# Nanobody substitutions against a bacterial acyl-CoA hydrolase

Target, a bacterial acyl-CoA hydrolase: MDQQSSDQAGQSASSKPLQVESKYVRETRCFKTSRVFPTDVNNHNTLFGGKLMSYIDDIASITASKLCRVDTVTASTDSVDFLYPINPTDSVTLESFVTWTGRSSMEIFVKVIREDLKTGEKRIAATAFLTFVAIGEDNHKVQVPTVIPETEEEKKLHETAPSRAAMRRQRREESKEFADYLTTEYPWE

Starting nanobody, numbered sequentially along the chain: DVQLVESGGGLVQPGGSLRLSCAASGFTRDIGAMGWFRQAPGKEREFIGGIDFRIDITYYAVSVKGRFTISRDNSKNTLYLQMNSLRPEDTAVYYCAADRRNIGADDDEVDYWGQGTLVTVSS

Predicted starting complex, target first:
Amino acid sequence: MDQQSSDQAGQSASSKPLQVESKYVRETRCFKTSRVFPTDVNNHNTLFGGKLMSYIDDIASITASKLCRVDTVTASTDSVDFLYPINPTDSVTLESFVTWTGRSSMEIFVKVIREDLKTGEKRIAATAFLTFVAIGEDNHKVQVPTVIPETEEEKKLHETAPSRAAMRRQRREESKEFADYLTTEYPWE
Amino acid sequence: DVQLVESGGGLVQPGGSLRLSCAASGFTRDIGAMGWFRQAPGKEREFIGGIDFRIDITYYAVSVKGRFTISRDNSKNTLYLQMNSLRPEDTAVYYCAADRRNIGADDDEVDYWGQGTLVTVSS
Repeated sequence: MDQQSSDQAGQSASSKPLQVESKYVRETRCFKTSRVFPTDVNNHNTLFGGKLMSYIDDIASITASKLCRVDTVTASTDSVDFLYPINPTDSVTLESFVTWTGRSSMEIFVKVIREDLKTGEKRIAATAFLTFVAIGEDNHKVQVPTVIPETEEEKKLHETAPSRAAMRRQRREESKEFADYLTTEYPWE
Repeated sequence: DVQLVESGGGLVQPGGSLRLSCAASGFTRDIGAMGWFRQAPGKEREFIGGIDFRIDITYYAVSVKGRFTISRDNSKNTLYLQMNSLRPEDTAVYYCAADRRNIGADDDEVDYWGQGTLVTVSS
């Protein structure tokens, strides 16, 4: 009675953890805004998907570093959805933040917003989920802080992250089995 | 030092309902999250859903969202799983889990597991 009423009543009203290192999602947030330059477009006068994927990985690596302050590696590009083309009359803004963490892993969401510079119309042109892993100096996995979502978008991405993590684990297991069929021998050898 | 005991499993008809309980005892103050997993015969253990006690967020796997509800009774350190509209593919051993950080991460081992309780949905 006394132990239960004094401790748990205070904890049920409070949302901030004190026993595990944590950061707000907003502490990991990064932005990059760029124009679309002629060297970055394909023959159809739209931004190369490969260039956009490079932007996505670059900003996600910065977000990972903001969370954990140690070296990280990209463990997977879990999904990239290209929703609308990005034209030379556009600017692109990438927004990146950590949605969820494991012990050493970070799920990172990147939102790509195009703006037509002549009209001001904005659209989400792409979204991505990536997984990064924190690695210490000895190539050992390092534990990362948890994240605390604040906005409705952050909370929704946080709530749905365990389902995405389960799908990633299943895909990794399938990939290991598939790798058993693969050869390093070229057909002309 | 934390023990988890599941109960409430059994045989149920398709379309039926079942409520599982998980009683936690021992040093439960450091537990930050609790949740449910299941393992069907010949399959890997699957995350079903959980509660993050620190931020009061409840989350569910897509396969069970809308059919299953997770709740808790703080006064008794008990986690519940209400399962509705049960299907034959829900047949599995259901495990309660507790962790100091979170539940459902793809690279983590869970700190504490229960013994499991069998749910059979017969067609």

All structures and binding effects described here were computed by prediction, not measured at the bench.

## 1. Histidine in place of Asn102

The first mutant carried histidine in place of Asn102 in CDR3, and its predicted affinity fell below that of the starting design, which remained the running best. Asparagine had rested against target Trp100 and hydrogen-bonded to the backbone of target Thr101. The mutant had no reliable placement, perhaps because a ring could not reproduce the amide's bonding geometry.

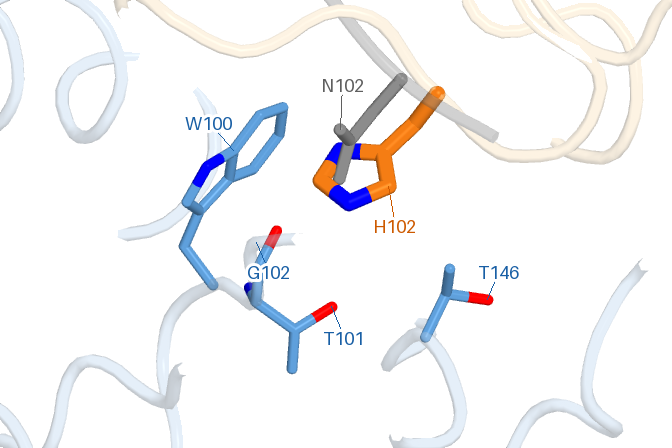
Histidine (orange) in place of Asn102 (gray), with target Trp100, Thr101, Gly102 and Thr146 in blue. Each close-up shows one of several predicted models, with close polar atoms joined by dashes; the text follows the consensus of the predictions, so the two can differ.

## 2. Tyrosine in place of Asp108

With tyrosine in place of Asp108 in CDR3, the binder was predicted to hold the target more loosely than the running best. Aspartate had engaged target Arg103 through a salt bridge, packing and a backbone hydrogen bond. The mutant's pose was uncertain; lost charge or added bulk could have been responsible.

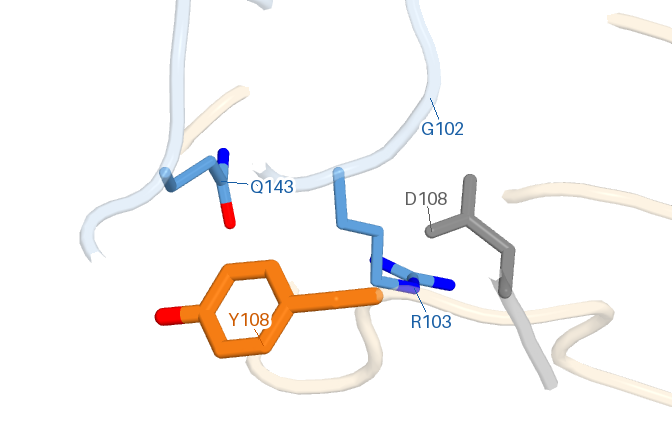
Tyrosine in place of Asp108, overlaid on the earlier pose, with target Gly102, Arg103 and Gln143.

## 3. Serine in place of Asn102

Modelled binding was impaired by serine in place of Asn102. No dependable pose emerged. Although polar, serine may have been too short to reach the target's Thr101 backbone as asparagine had.

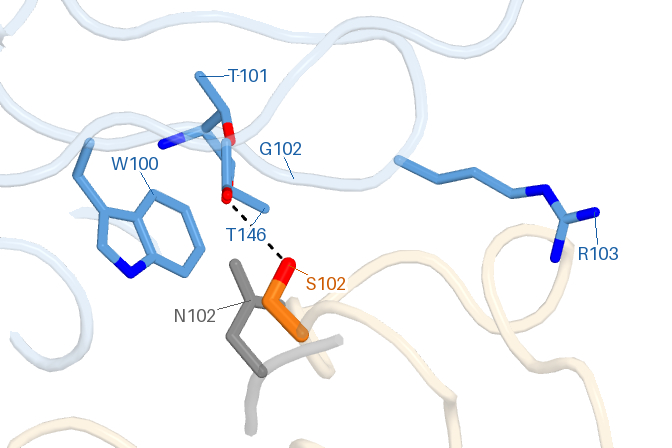
Serine in place of Asn102, with target Trp100 through Arg103 and Thr146.

## 4. Serine in place of Asp30

The mutant with serine in place of Asp30 in CDR1 performed worse than the running best in the prediction. Aspartate had made no consistent target contact and the mutant could not be placed reliably, so contacts offered no explanation.

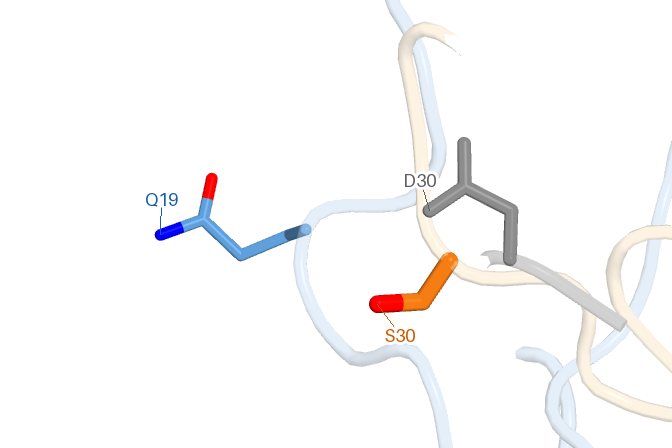
Serine in place of Asp30, with target Gln19.

## 5. Glutamine in place of Arg101

Next came glutamine in place of Arg101 in CDR3, which lowered the computed affinity. Despite the like charge of target Arg103, arginine had lain against it and against target Val20, Gln143 and Thr146, hydrogen-bonding to the backbone at Gly102 and Val144. The mutant's pose was unresolved; glutamine probably lacked the reach to span this patch.

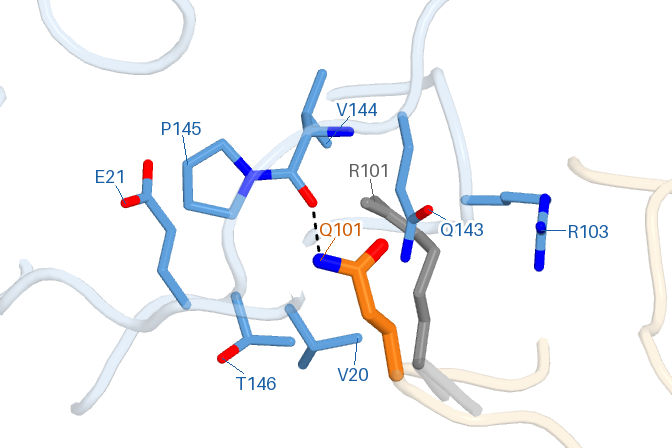
Glutamine in place of Arg101, with target Val20, Arg103 and Gln143 through Thr146.

## 6. Asparagine in place of Val110

With asparagine in place of Val110 in CDR3, the binder was expected to grip the target more tightly, and this mutant became the running best. Valine had made no lasting contact, and asparagine only grazed target Arg103. However, the pose shifted: binder Arg100 and Asp106 gained salt bridges to target Glu21 and Arg169, respectively, while binder Arg101 left target Val20. The benefit was probably indirect, through the loop's shape.

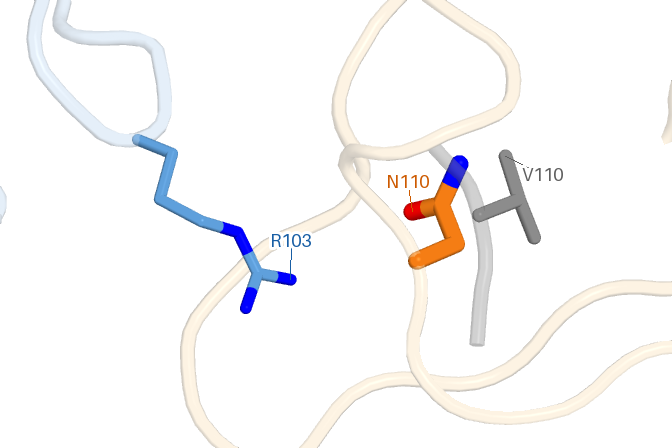
Asparagine in place of Val110, with target Arg103.

## 7. Glutamine in place of Arg101, alongside Asn110

On the new running best, predicted binding was severely impaired by glutamine in place of Arg101. Arginine had still touched target Gln143 and Thr146 and bonded to the Val144 backbone. The mutant again lacked a trustworthy pose, suggesting that arginine anchored the shifted arrangement too.

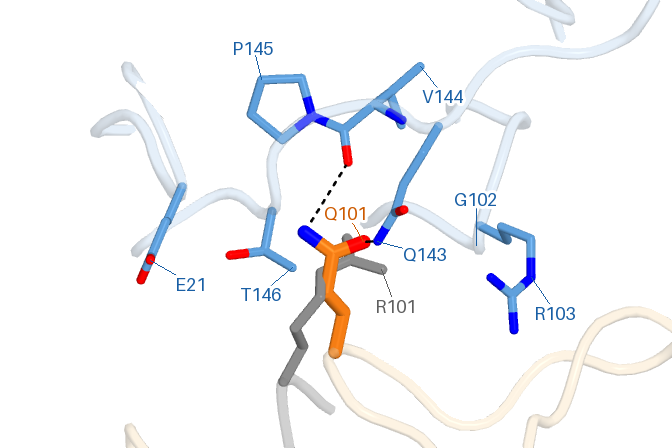
Glutamine in place of Arg101, with target Glu21, Gly102, Arg103 and Gln143 through Thr146.

## 8. Serine in place of Asp99

The form with serine in place of Asp99 in CDR3 was predicted to outperform the running best and replaced it, retaining Asn110. Aspartate had formed a salt bridge with target Arg103, whereas serine had no regular target partner. Binder Arg100 also lost its bridge to target Glu21, but binder Ile57 met target His158 and binder Arg101 regained target Val20. This packing may have outweighed the charge pairs, which often contribute little when exposed to water.

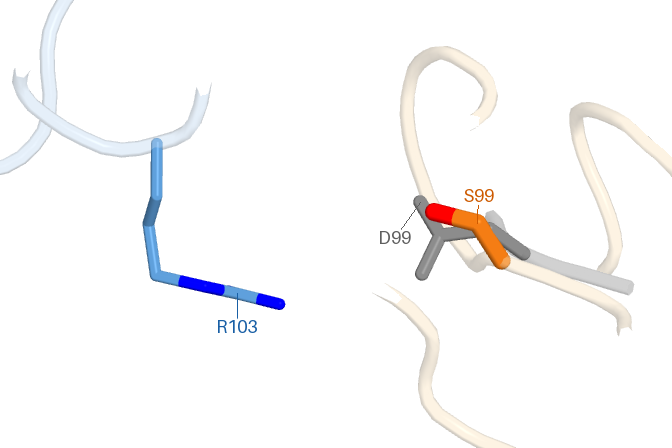
Serine in place of Asp99, with target Arg103.

## 9. Valine in place of Asp111

This mutant had valine in place of Asp111 in CDR3. Relative to the running best, its predicted affinity was lowered. The salt bridge to target Arg103 vanished, and valine found no stable contact. As the pose moved, binder Asn102, Asp106 and Asp107 gained contacts, while binder Arg54, Ile57 and Val62 lost theirs with target Ser22, His158 and Ser163, respectively. With binder Asp99 already gone, this acid may have helped hold the orientation.

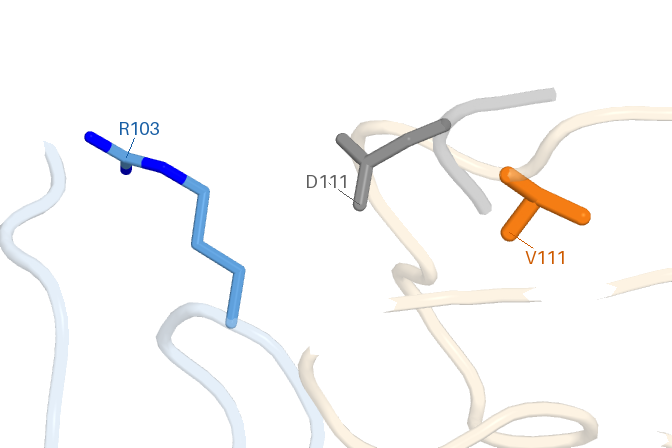
Valine in place of Asp111, with target Arg103.

## 10. Valine in place of Ala105

With valine in place of Ala105 in CDR3, the modelled binder held on more tightly, and the substitution joined Ser99 and Asn110 in the running best. Alanine had only brushed target Pro162 and Ala165; valine sat against both and Ala166, apparently filling out this nonpolar helix face. Binder Ile55 and Ile103 also reached target His158 and Trp100, respectively, although binder Arg54 lost its hydrogen bond to target Ser22.

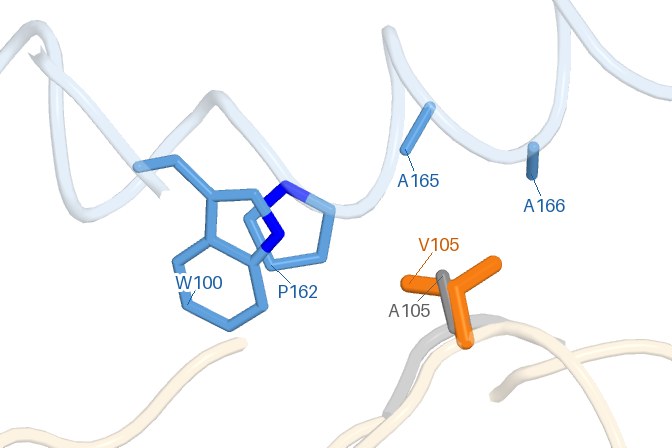
Valine in place of Ala105, with target Trp100, Pro162, Ala165 and Ala166.

## 11. Tyrosine in place of Arg101

Computed binding was impaired by tyrosine in place of Arg101. The ring lay against target Val20, Arg103 and Gln143 and hydrogen-bonded to Gln143, but lacked arginine's contact with target Thr146 and its bonds to the Gly102 and Val144 backbone. New contacts from binder Asn102 and Asp106 did not compensate, suggesting that those backbone bonds mattered more than bulk.

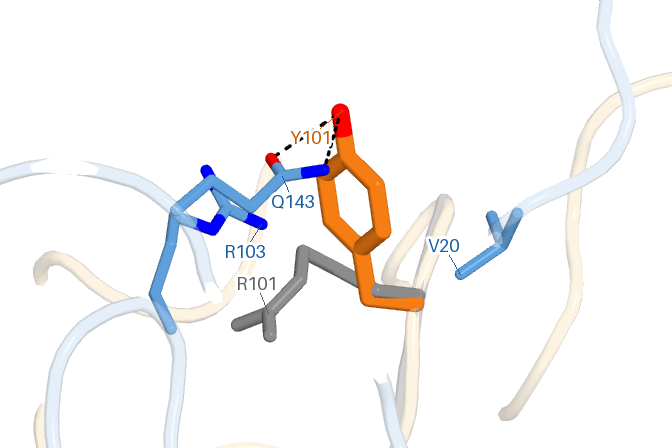
Tyrosine in place of Arg101, the old binder overlaid on the new pose, with target Val20, Arg103 and Gln143.

## 12. Threonine in place of Asn102

The mutant with threonine in place of Asn102 was predicted to fare worse than the running best. Threonine kept contact with target Thr146 and added Trp100, but lost the hydrogen bond to the target's Thr101 backbone. Binder Arg101, Ile103 and Glu109 also shed contacts. Together with histidine and serine, this pointed to a specific need for asparagine's amide.

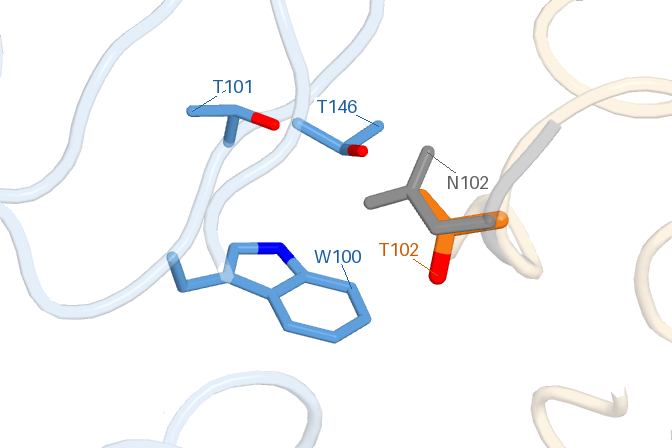
Threonine in place of Asn102, with target Trp100, Thr101 and Thr146.

## 13. Serine in place of Asp108

Serine in place of Asp108 neither raised nor lowered the expected affinity, and the running best stood. By now aspartate only skimmed target Arg103, as did serine. The charge seemed dispensable in this pose, whereas tyrosine had been tried while the salt bridge still existed.

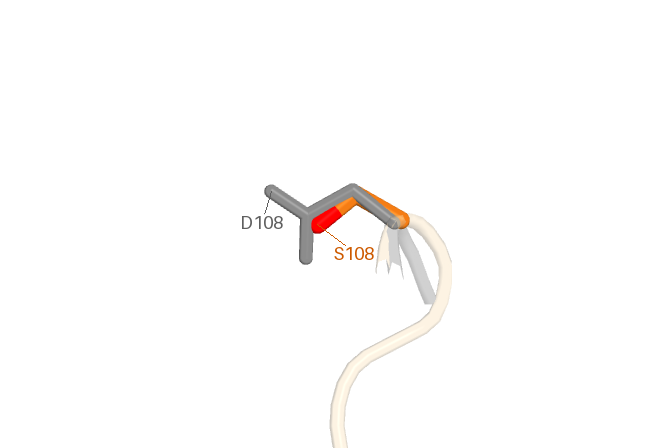
Serine in place of Asp108, with no target residue near enough to draw.

## 14. Methionine in place of Val105

With methionine in place of Val105, the binder was predicted to hold on about as tightly as the running best, so valine stayed. Methionine kept target Pro162 and Ala165 and exchanged Ala166 for Trp100. Binder Asp108 and Glu109 gained contacts with target Arg103, while binder Asp111 lost its salt bridge and Ile55 left target His158. These changes apparently balanced.

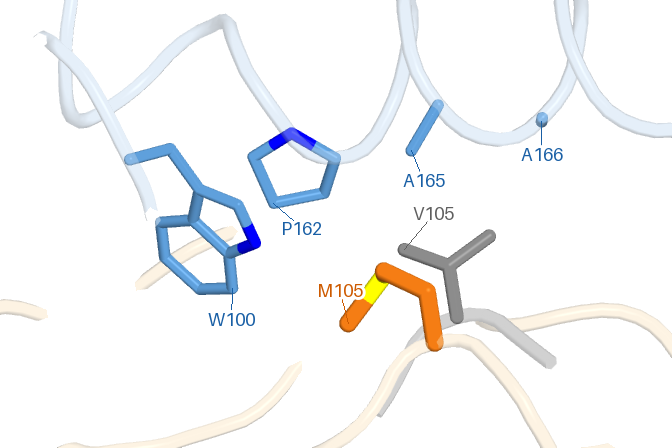
Methionine in place of Val105, with target Trp100, Pro162, Ala165 and Ala166.

## 15. Aspartate in place of Phe27

Predicted binding was preserved with aspartate in place of Phe27 in CDR1, and the substitution was not carried forward. Neither side chain consistently met the target, which plausibly explained the tolerance, although binder Arg101 slipped off target Val20.

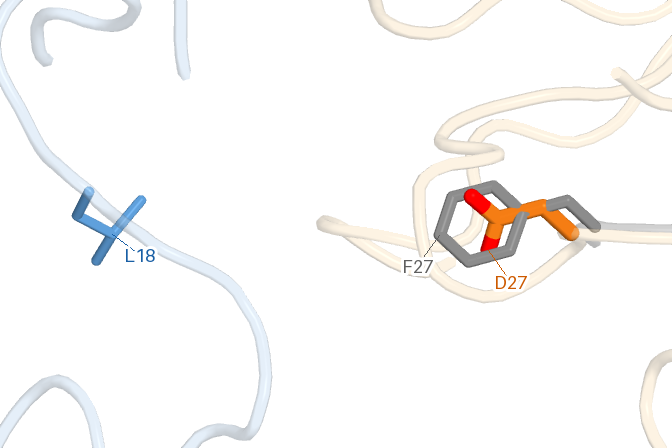
Aspartate in place of Phe27, with target Leu18.

## Overall best and the target's preferences

The best design, mutant 10, combined Ser99, Val105 and Asn110. It had a confidently modelled interface and was predicted to bind far better than the start.

Final sequence: DVQLVESGGGLVQPGGSLRLSCAASGFTRDIGAMGWFRQAPGKEREFIGGIDFRIDITYYAVSVKGRFTISRDNSKNTLYLQMNSLRPEDTAVYYCAASRRNIGVDDDENDYWGQGTLVTVSS

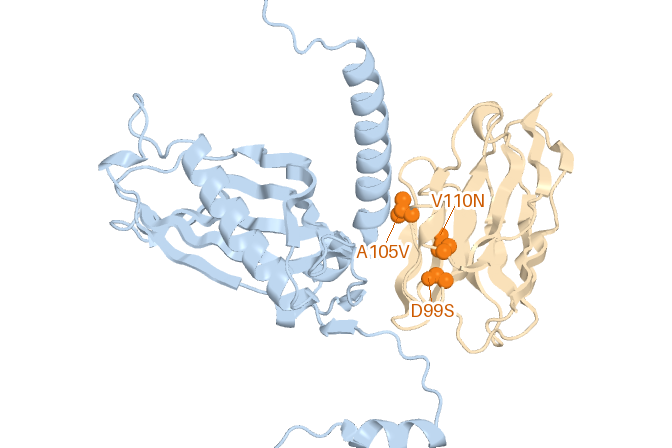
The final complex, with the target pale blue, the binder pale orange and side chains differing from the start as orange spheres.

The predictions favored a CDR3 that hydrogen-bonded to the target's backbone: arginine at binder position 101 for target Gly102 and Val144, and asparagine at 102 for target Thr101. They preferred a nonpolar side chain larger than alanine at binder position 105, facing the target helix around Pro162, and an acid at 111, facing target Arg103. Serine at 99 and asparagine at 110 of the binder seemed to help indirectly.

Other contacts came from positions that were never varied. Binder Phe47, Ile55, Ile57 and Tyr59 covered target Trp100, Ile148, Pro149, His158, Glu159 and Pro162, while binder Glu44 and Asp106 paired with target Arg169.

Within the binder, the predictions argued against replacing Arg101 or Asn102, and against valine at 111. On the starting design, they also disfavored tyrosine at 108 and serine at 30.